# Tuning a minibinder against a CRM domain-containing protein

The target is a CRM domain-containing protein from Betaproteobacteria.

Target sequence: MLTLTVLQRQNLKARAHALNPVVMIGNAGLTPSVLDEIRRALKSHELIKIRAGGERAEREVMLLEICETLDAAPVQHIGKILVVYQPQEDEPEKKPTKRKGKPLTKKQMGSSSR

Starting minibinder: SEARRRAIYAIYNEIIRRILGEGEPEAALIVVSLFRRSRDPREFYEAVEEHFRRRNPRLWRILEPILRRMLALQ

Co-folded model of the target and the binder:
Amino acid sequence: MLTLTVLQRQNLKARAHALNPVVMIGNAGLTPSVLDEIRRALKSHELIKIRAGGERAEREVMLLEICETLDAAPVQHIGKILVVYQPQEDEPEKKPTKRKGKPLTKKQMGSSSR
Amino acid sequence: SEARRRAIYAIYNEIIRRILGEGEPEAALIVVSLFRRSRDPREFYEAVEEHFRRRNPRLWRILEPILRRMLALQ
């Protein structure tokens, strides 16, 4: 299980506010298929919402199990929503396209330096 | 196989729900940890027995027949 500082968790809660759930855990509970779906969602988005039924105690167990199994961090549990974070280790931006840029400047482009 | 893995997880989820239905949330968390550390149903059975048989014999008596159903899937 990944652990977060208080500041990290607060920042992630703020980022999660606008998200919609991308995984639903149904009556069958936390199954291998659901775990694989969560693993894939974390790899694509790093921070996700999961909607899960059952009583709160069962959702707390599922949250722990997800985070232990996938080496992820529990961010939040409100109502029937679990928020989970797994940073990906590749580059800083999964989407580091160059959009940012216009090529920094044409000349600089041409030569980068160095 | 895939079908066997699904059946094992179905019984595992049944165990967690039954423990929570007995009002034992701390025991449920222990079982989550034991299941994650176990390579197969035999190891899981033995780990649950080792932890609960003396510490919580009432819960052990409830769980043991369910755990045997999981063993039968091997």

Every structure and every effect on binding described here is predicted by computation, not measured.

## 1. What does I16->W + A28->L do?

Computed binding goes down sharply from the starting sequence, which remains the working design. The binder's I16, in helix 1, rests against target V61, while its A28, in helix 2, just grazes the same valine. The mutant cannot be placed reliably on the target. Enlarging both side chains may overcrowd the space around V61, though either change could be responsible.

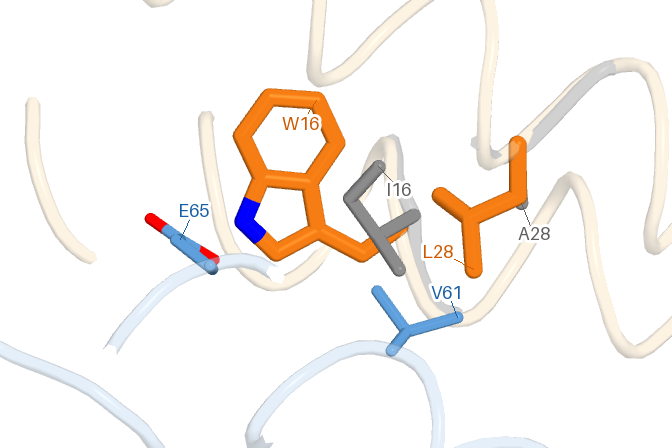
I16->W + A28->L overlaid on the earlier pose, with old side chains in gray, new ones in orange, and target V61 and E65 in blue. Throughout, dashed lines are the polar contacts of just the one model drawn; only those that persist from model to model count as bonds in the text.

## 2. How does R5->Y + R17->T fare?

This mutant scores far below the working design. In binder helix 1, R5 lies against target P32. R17 hydrogen-bonds to the backbone of target N27, and both leans on and forms a salt bridge with target E58. With the arginines replaced, no dependable binding mode emerges. Threonine lacks the reach and charge to do R17's job, but the change at position 5 may also contribute.

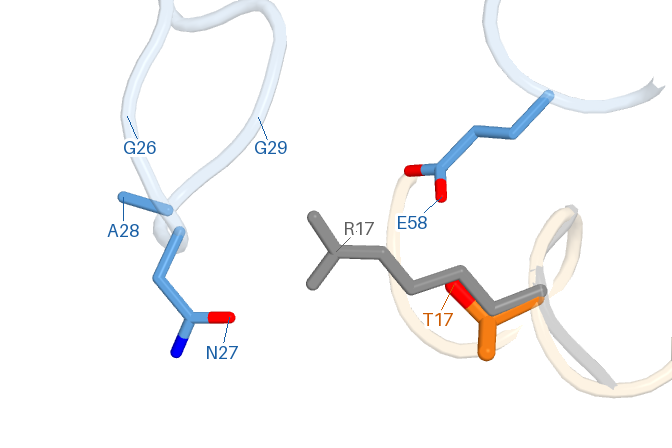
R17->T overlaid on the earlier pose, near target N27 and E58.

## 3. What happens with N13->V?

The change is predicted to be deleterious. N13, in binder helix 1, hydrogen-bonds to the backbone of target L30, which a valine side chain cannot do. The mutant adopts a different pose, with V13 against target A57, E58 and V61. The asparagine probably helps set the helix's position, and the new nonpolar contacts do not appear to compensate for its loss.

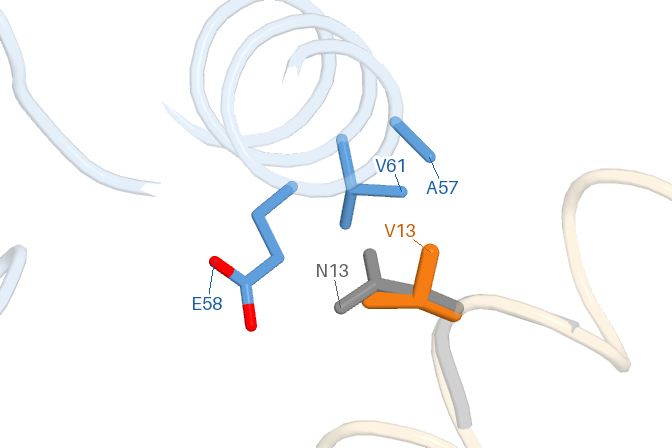
N13->V with target A57, E58 and V61, the old binder superimposed on the new pose.

## 4. Where does Y9->F + R17->N land?

It lands far below the working design. The binder's Y9, in helix 1, sits against target P32 and L35. Phenylalanine keeps the ring but drops the hydroxyl, while asparagine at position 17 cannot form arginine's salt bridge with target E58. The mutant's placement is too uncertain to show new contacts, and the effects of the two changes cannot be separated.

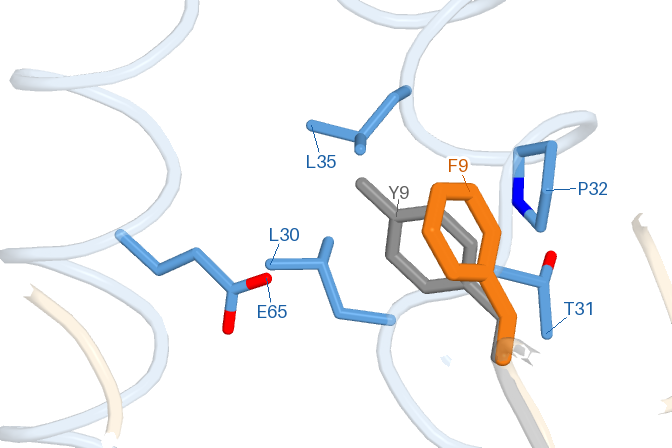
Y9->F overlaid on the earlier pose, beside target L30, T31, P32 and L35.

## 5. What is the effect of Y9->L?

The modelled interface deteriorates badly, leaving no trustworthy arrangement of the two chains. This time binder position 9 is solely responsible. Leucine is hydrophobic, but it is shorter than tyrosine and has neither a flat ring nor a polar group. The target surface at P32 and L35 seems to ask for more than just a greasy side chain.

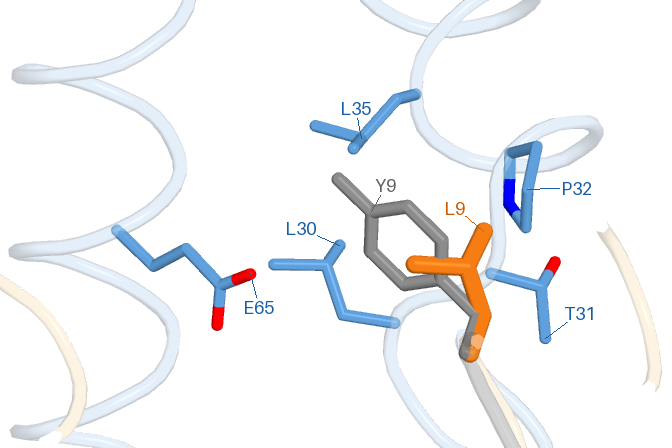
Y9->L superimposed on the earlier pose, with target L30, T31, P32 and L35.

## 6. How does the design respond to L20->D?

Computed binding drops steeply. L20, in binder helix 1, nestles against target A57, E58 and V61, whereas the aspartate mutant has no well-defined position on the target. A likely reason is that aspartate buries a charge against the nonpolar A57 and V61 while also repelling E58.

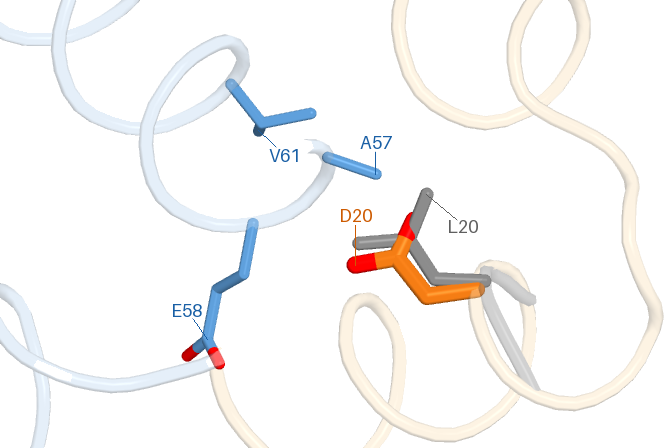
L20->D overlaid on the earlier pose, next to target A57, E58 and V61.

## 7. What comes of R36->K?

The mutant scores below the working design. R36, in binder helix 2, lies along target E68 and forms a salt bridge with it. Lysine keeps the bridge and adds a hydrogen bond to the E68 backbone, but the packing disappears and the binder shifts. Arginine's broad, flat tip may fit better, although the contacts do not clearly explain the decline.

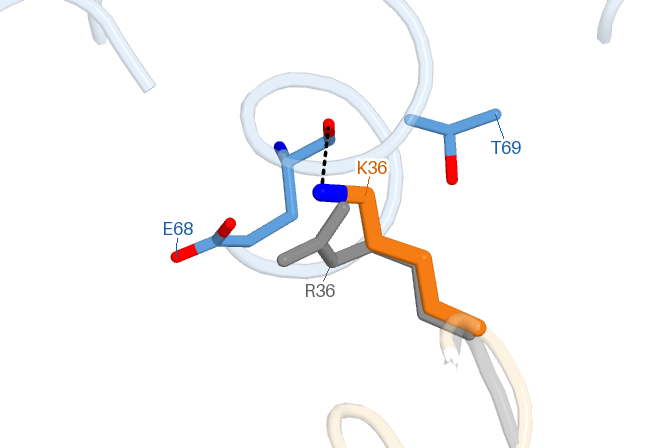
R36->K beside target E68 and T69.

## 8. What does R17->S do?

It is predicted to be strongly deleterious, and the binder can no longer be positioned with confidence. Short, uncharged serine cannot form a salt bridge with target E58 and is unlikely to reach the backbone of target N27. Unlike the earlier pairs, this mutant isolates the binder's R17, suggesting that it anchors the complex by linking a target loop and a target helix.

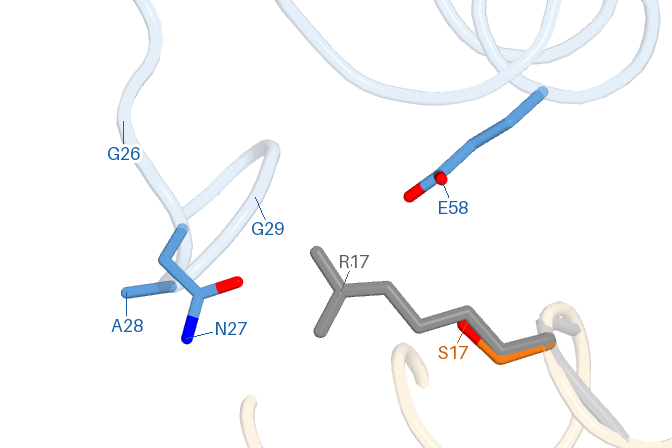
R17->S overlaid on the earlier pose, with target G26 through G29 and E58.

## 9. How does N13->L + L29->F turn out?

The modelled interface deteriorates severely. In the working design, N13 bonds to the backbone of target L30, and L29, in helix 2, fits against target V61 and L64. No credible complex is predicted for the mutant. Leucine cannot supply asparagine's side-chain hydrogen bond, and phenylalanine may be too bulky at position 29, so either or both could be at fault.

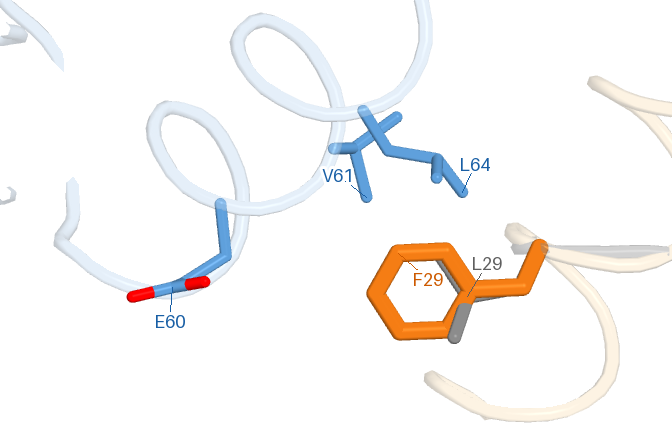
L29->F superimposed on the earlier pose, facing target E60, V61 and L64.

## 10. What about E50->R?

The change is predicted to be neutral and is not kept. Binder position 50 lies in helix 3, where neither glutamate nor arginine makes a lasting contact with the target. The pose moves, but reversing the charge seems to matter little outside the interface.

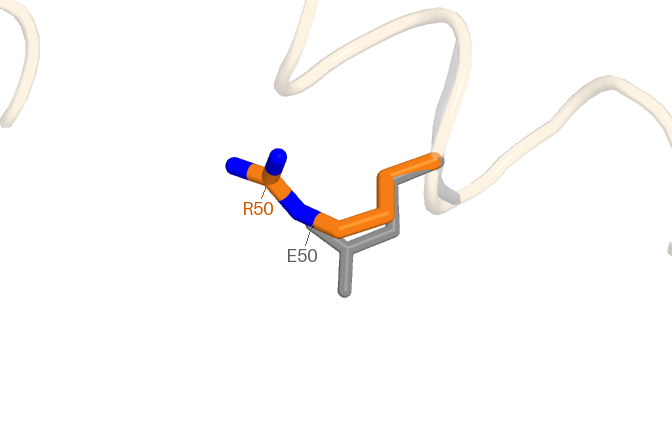
E50->R with the old binder overlaid on the new pose and no target residue close enough to draw.

## 11. What follows from R5->L + Y9->F?

Computed binding falls a long way. The binder's R5 and Y9 both touch target P32, with Y9 also reaching L35, and once they are replaced the binding mode becomes uncertain. Y9->F is shared with mutant 4, which casts suspicion on losing the hydroxyl. Each time it comes with another change, however, so the case is unproven.

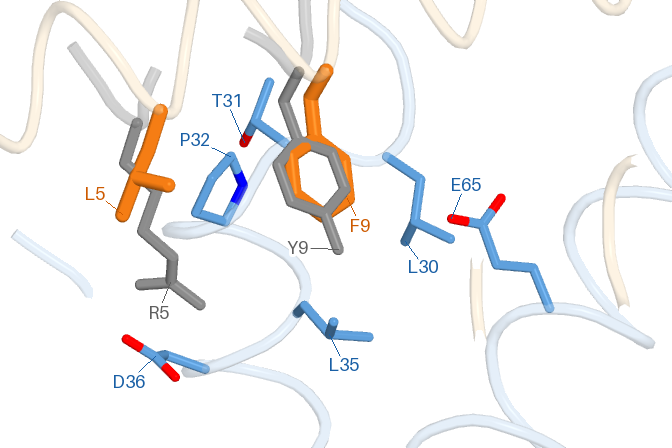
R5->L + Y9->F near target L30, T31, P32, L35 and D36.

## 12. How does R17->Q + L29->G compare?

It scores far below the working design and has no reliable placement. Glutamine at binder position 17 can donate hydrogen bonds but has no charge to pair with target E58. Glycine at position 29 removes the side chain that meets target V61 and L64, and may loosen helix 2. Mutant 8 suggests that losing R17 could be enough, leaving glycine's share unknown.

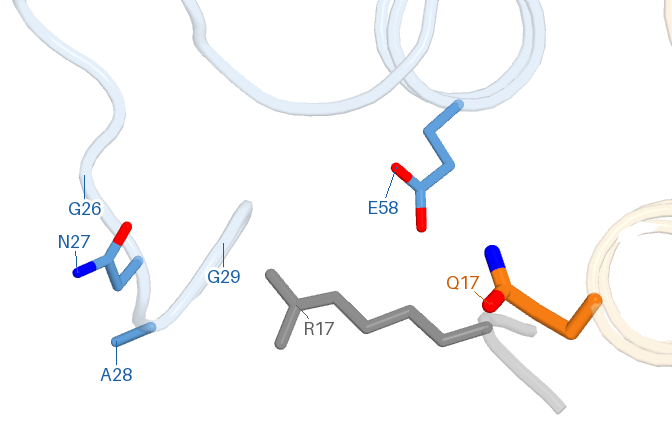
R17->Q with target G26 through G29 and E58.

## 13. What happens with Y12->R?

Computed binding goes up sharply, and this mutant becomes the working design. Y12, in binder helix 1, rests against target E65 and hydrogen-bonds to it. Arginine forms a salt bridge with that glutamate instead. The binder shifts, and its R36 no longer lies snugly against target E68. A positive charge probably suits this acidic target helix better than a neutral hydroxyl does, enough to outweigh the lost packing.

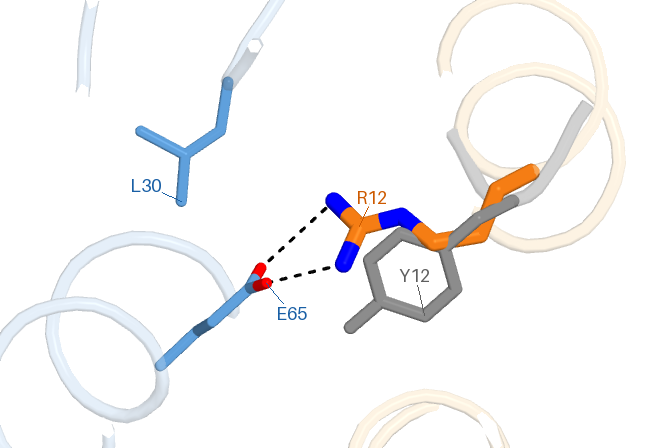
Y12->R with target L30 and E65.

## 14. What is the effect of Y9->W + S33->R?

The modelled interface improves greatly, and both changes join R12 in the working design. After the previous shift, the binder's Y9 touches target T31 and P32. Tryptophan keeps those contacts and extends to L30 and L35 as the pose adjusts again. In binder helix 2, S33 has no persistent partner, whereas R33 forms a salt bridge with target E68.

The larger ring plausibly covers more nonpolar surface, while the arginine adds charge complementarity. Neither change is tested alone, so the gain belongs to the pair.

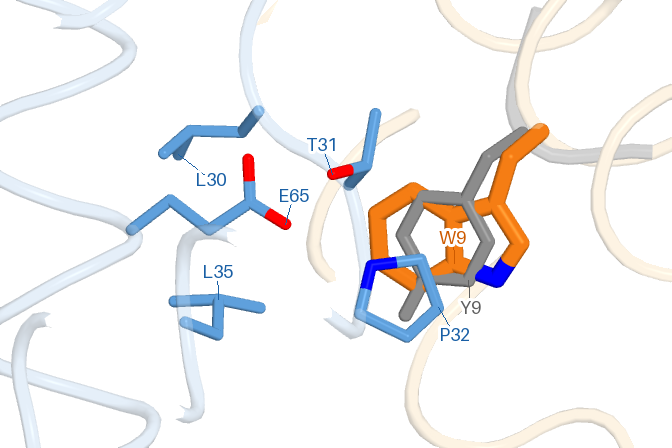
Y9->W beside target L30, T31, P32 and L35.

## 15. Where does R5->I land?

It scores about level with the working design, so R5 stays. The binder's arginine lies against target P32, which isoleucine only brushes. That contact appears dispensable here, perhaps because the binder's W9 already covers the proline. Whether the starting design would be equally tolerant is untested.

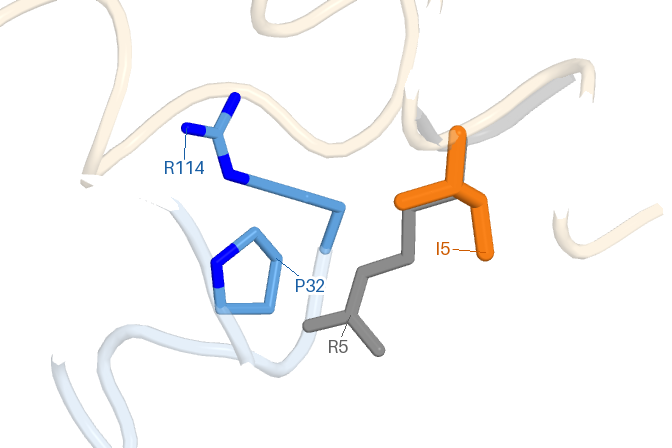
R5->I with target P32 and R114.

## 16. What does E50->R do in this background?

Computed binding is essentially unchanged, and the working design keeps E50. Neither side chain at this helix 3 position engages the target consistently. Elsewhere, the binder's W9 loses its contact with target L35, an indirect effect with no evident cost or obvious explanation.

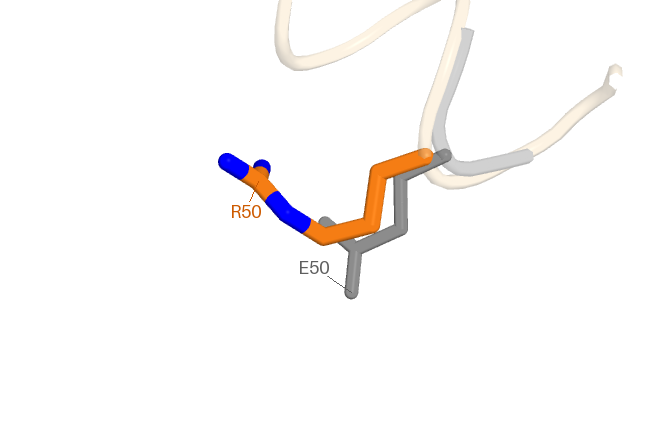
E50->R, with no target residue near enough to be shown.

## What this target wants from a binder

The best design overall is mutant 14, which carries Y9->W + Y12->R + S33->R. It scores far above the start, and its interface is predicted with confidence.

Final sequence: SEARRRAIWAIRNEIIRRILGEGEPEAALIVVRLFRRSRDPREFYEAVEEHFRRRNPRLWRILEPILRRMLALQ

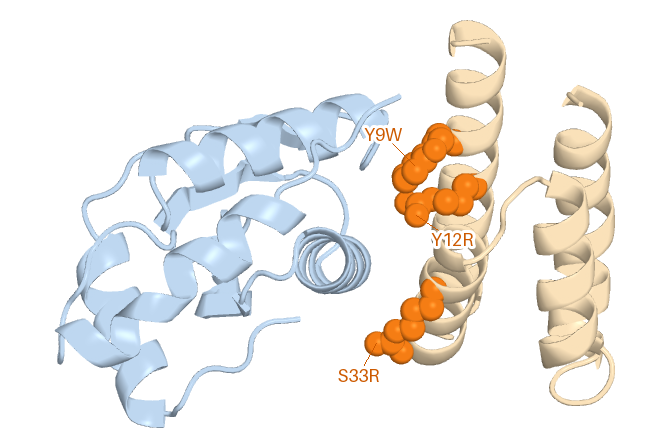
The whole final complex, with the target in pale blue, the binder in pale orange, and the side chains changed by Y9->W + Y12->R + S33->R as orange spheres.

The predictions favor arginines on binder helices 1 and 2 facing the target's row of glutamates: R17 with E58, R12 with E65, and R33 and R36 with E68. Single changes support arginine at positions 12, 17 and 36, while R33 is supported only together with W9.

They also favor nonpolar contacts alongside those charges. A large aromatic residue at binder position 9, tryptophan in the best design, covers target L30, T31, P32 and L35. The binder's L20 and L29 meet the target patch formed by A57, V61 and L64, and its untested V32 rests against target E65.

The target's loop offers backbone groups to polar side chains. In the final model, binder N13 hydrogen-bonds to target A28 and L30, and binder R17 to target N27.

The predictions argue against leucine at binder position 9, valine at 13, a short neutral residue at 17, an acid at 20, and even lysine at 36. Enlarging positions 16 and 28 together is also disfavored. Isoleucine at 5 and arginine at 50 are each tolerated in the best design, but bring no predicted gain in binding.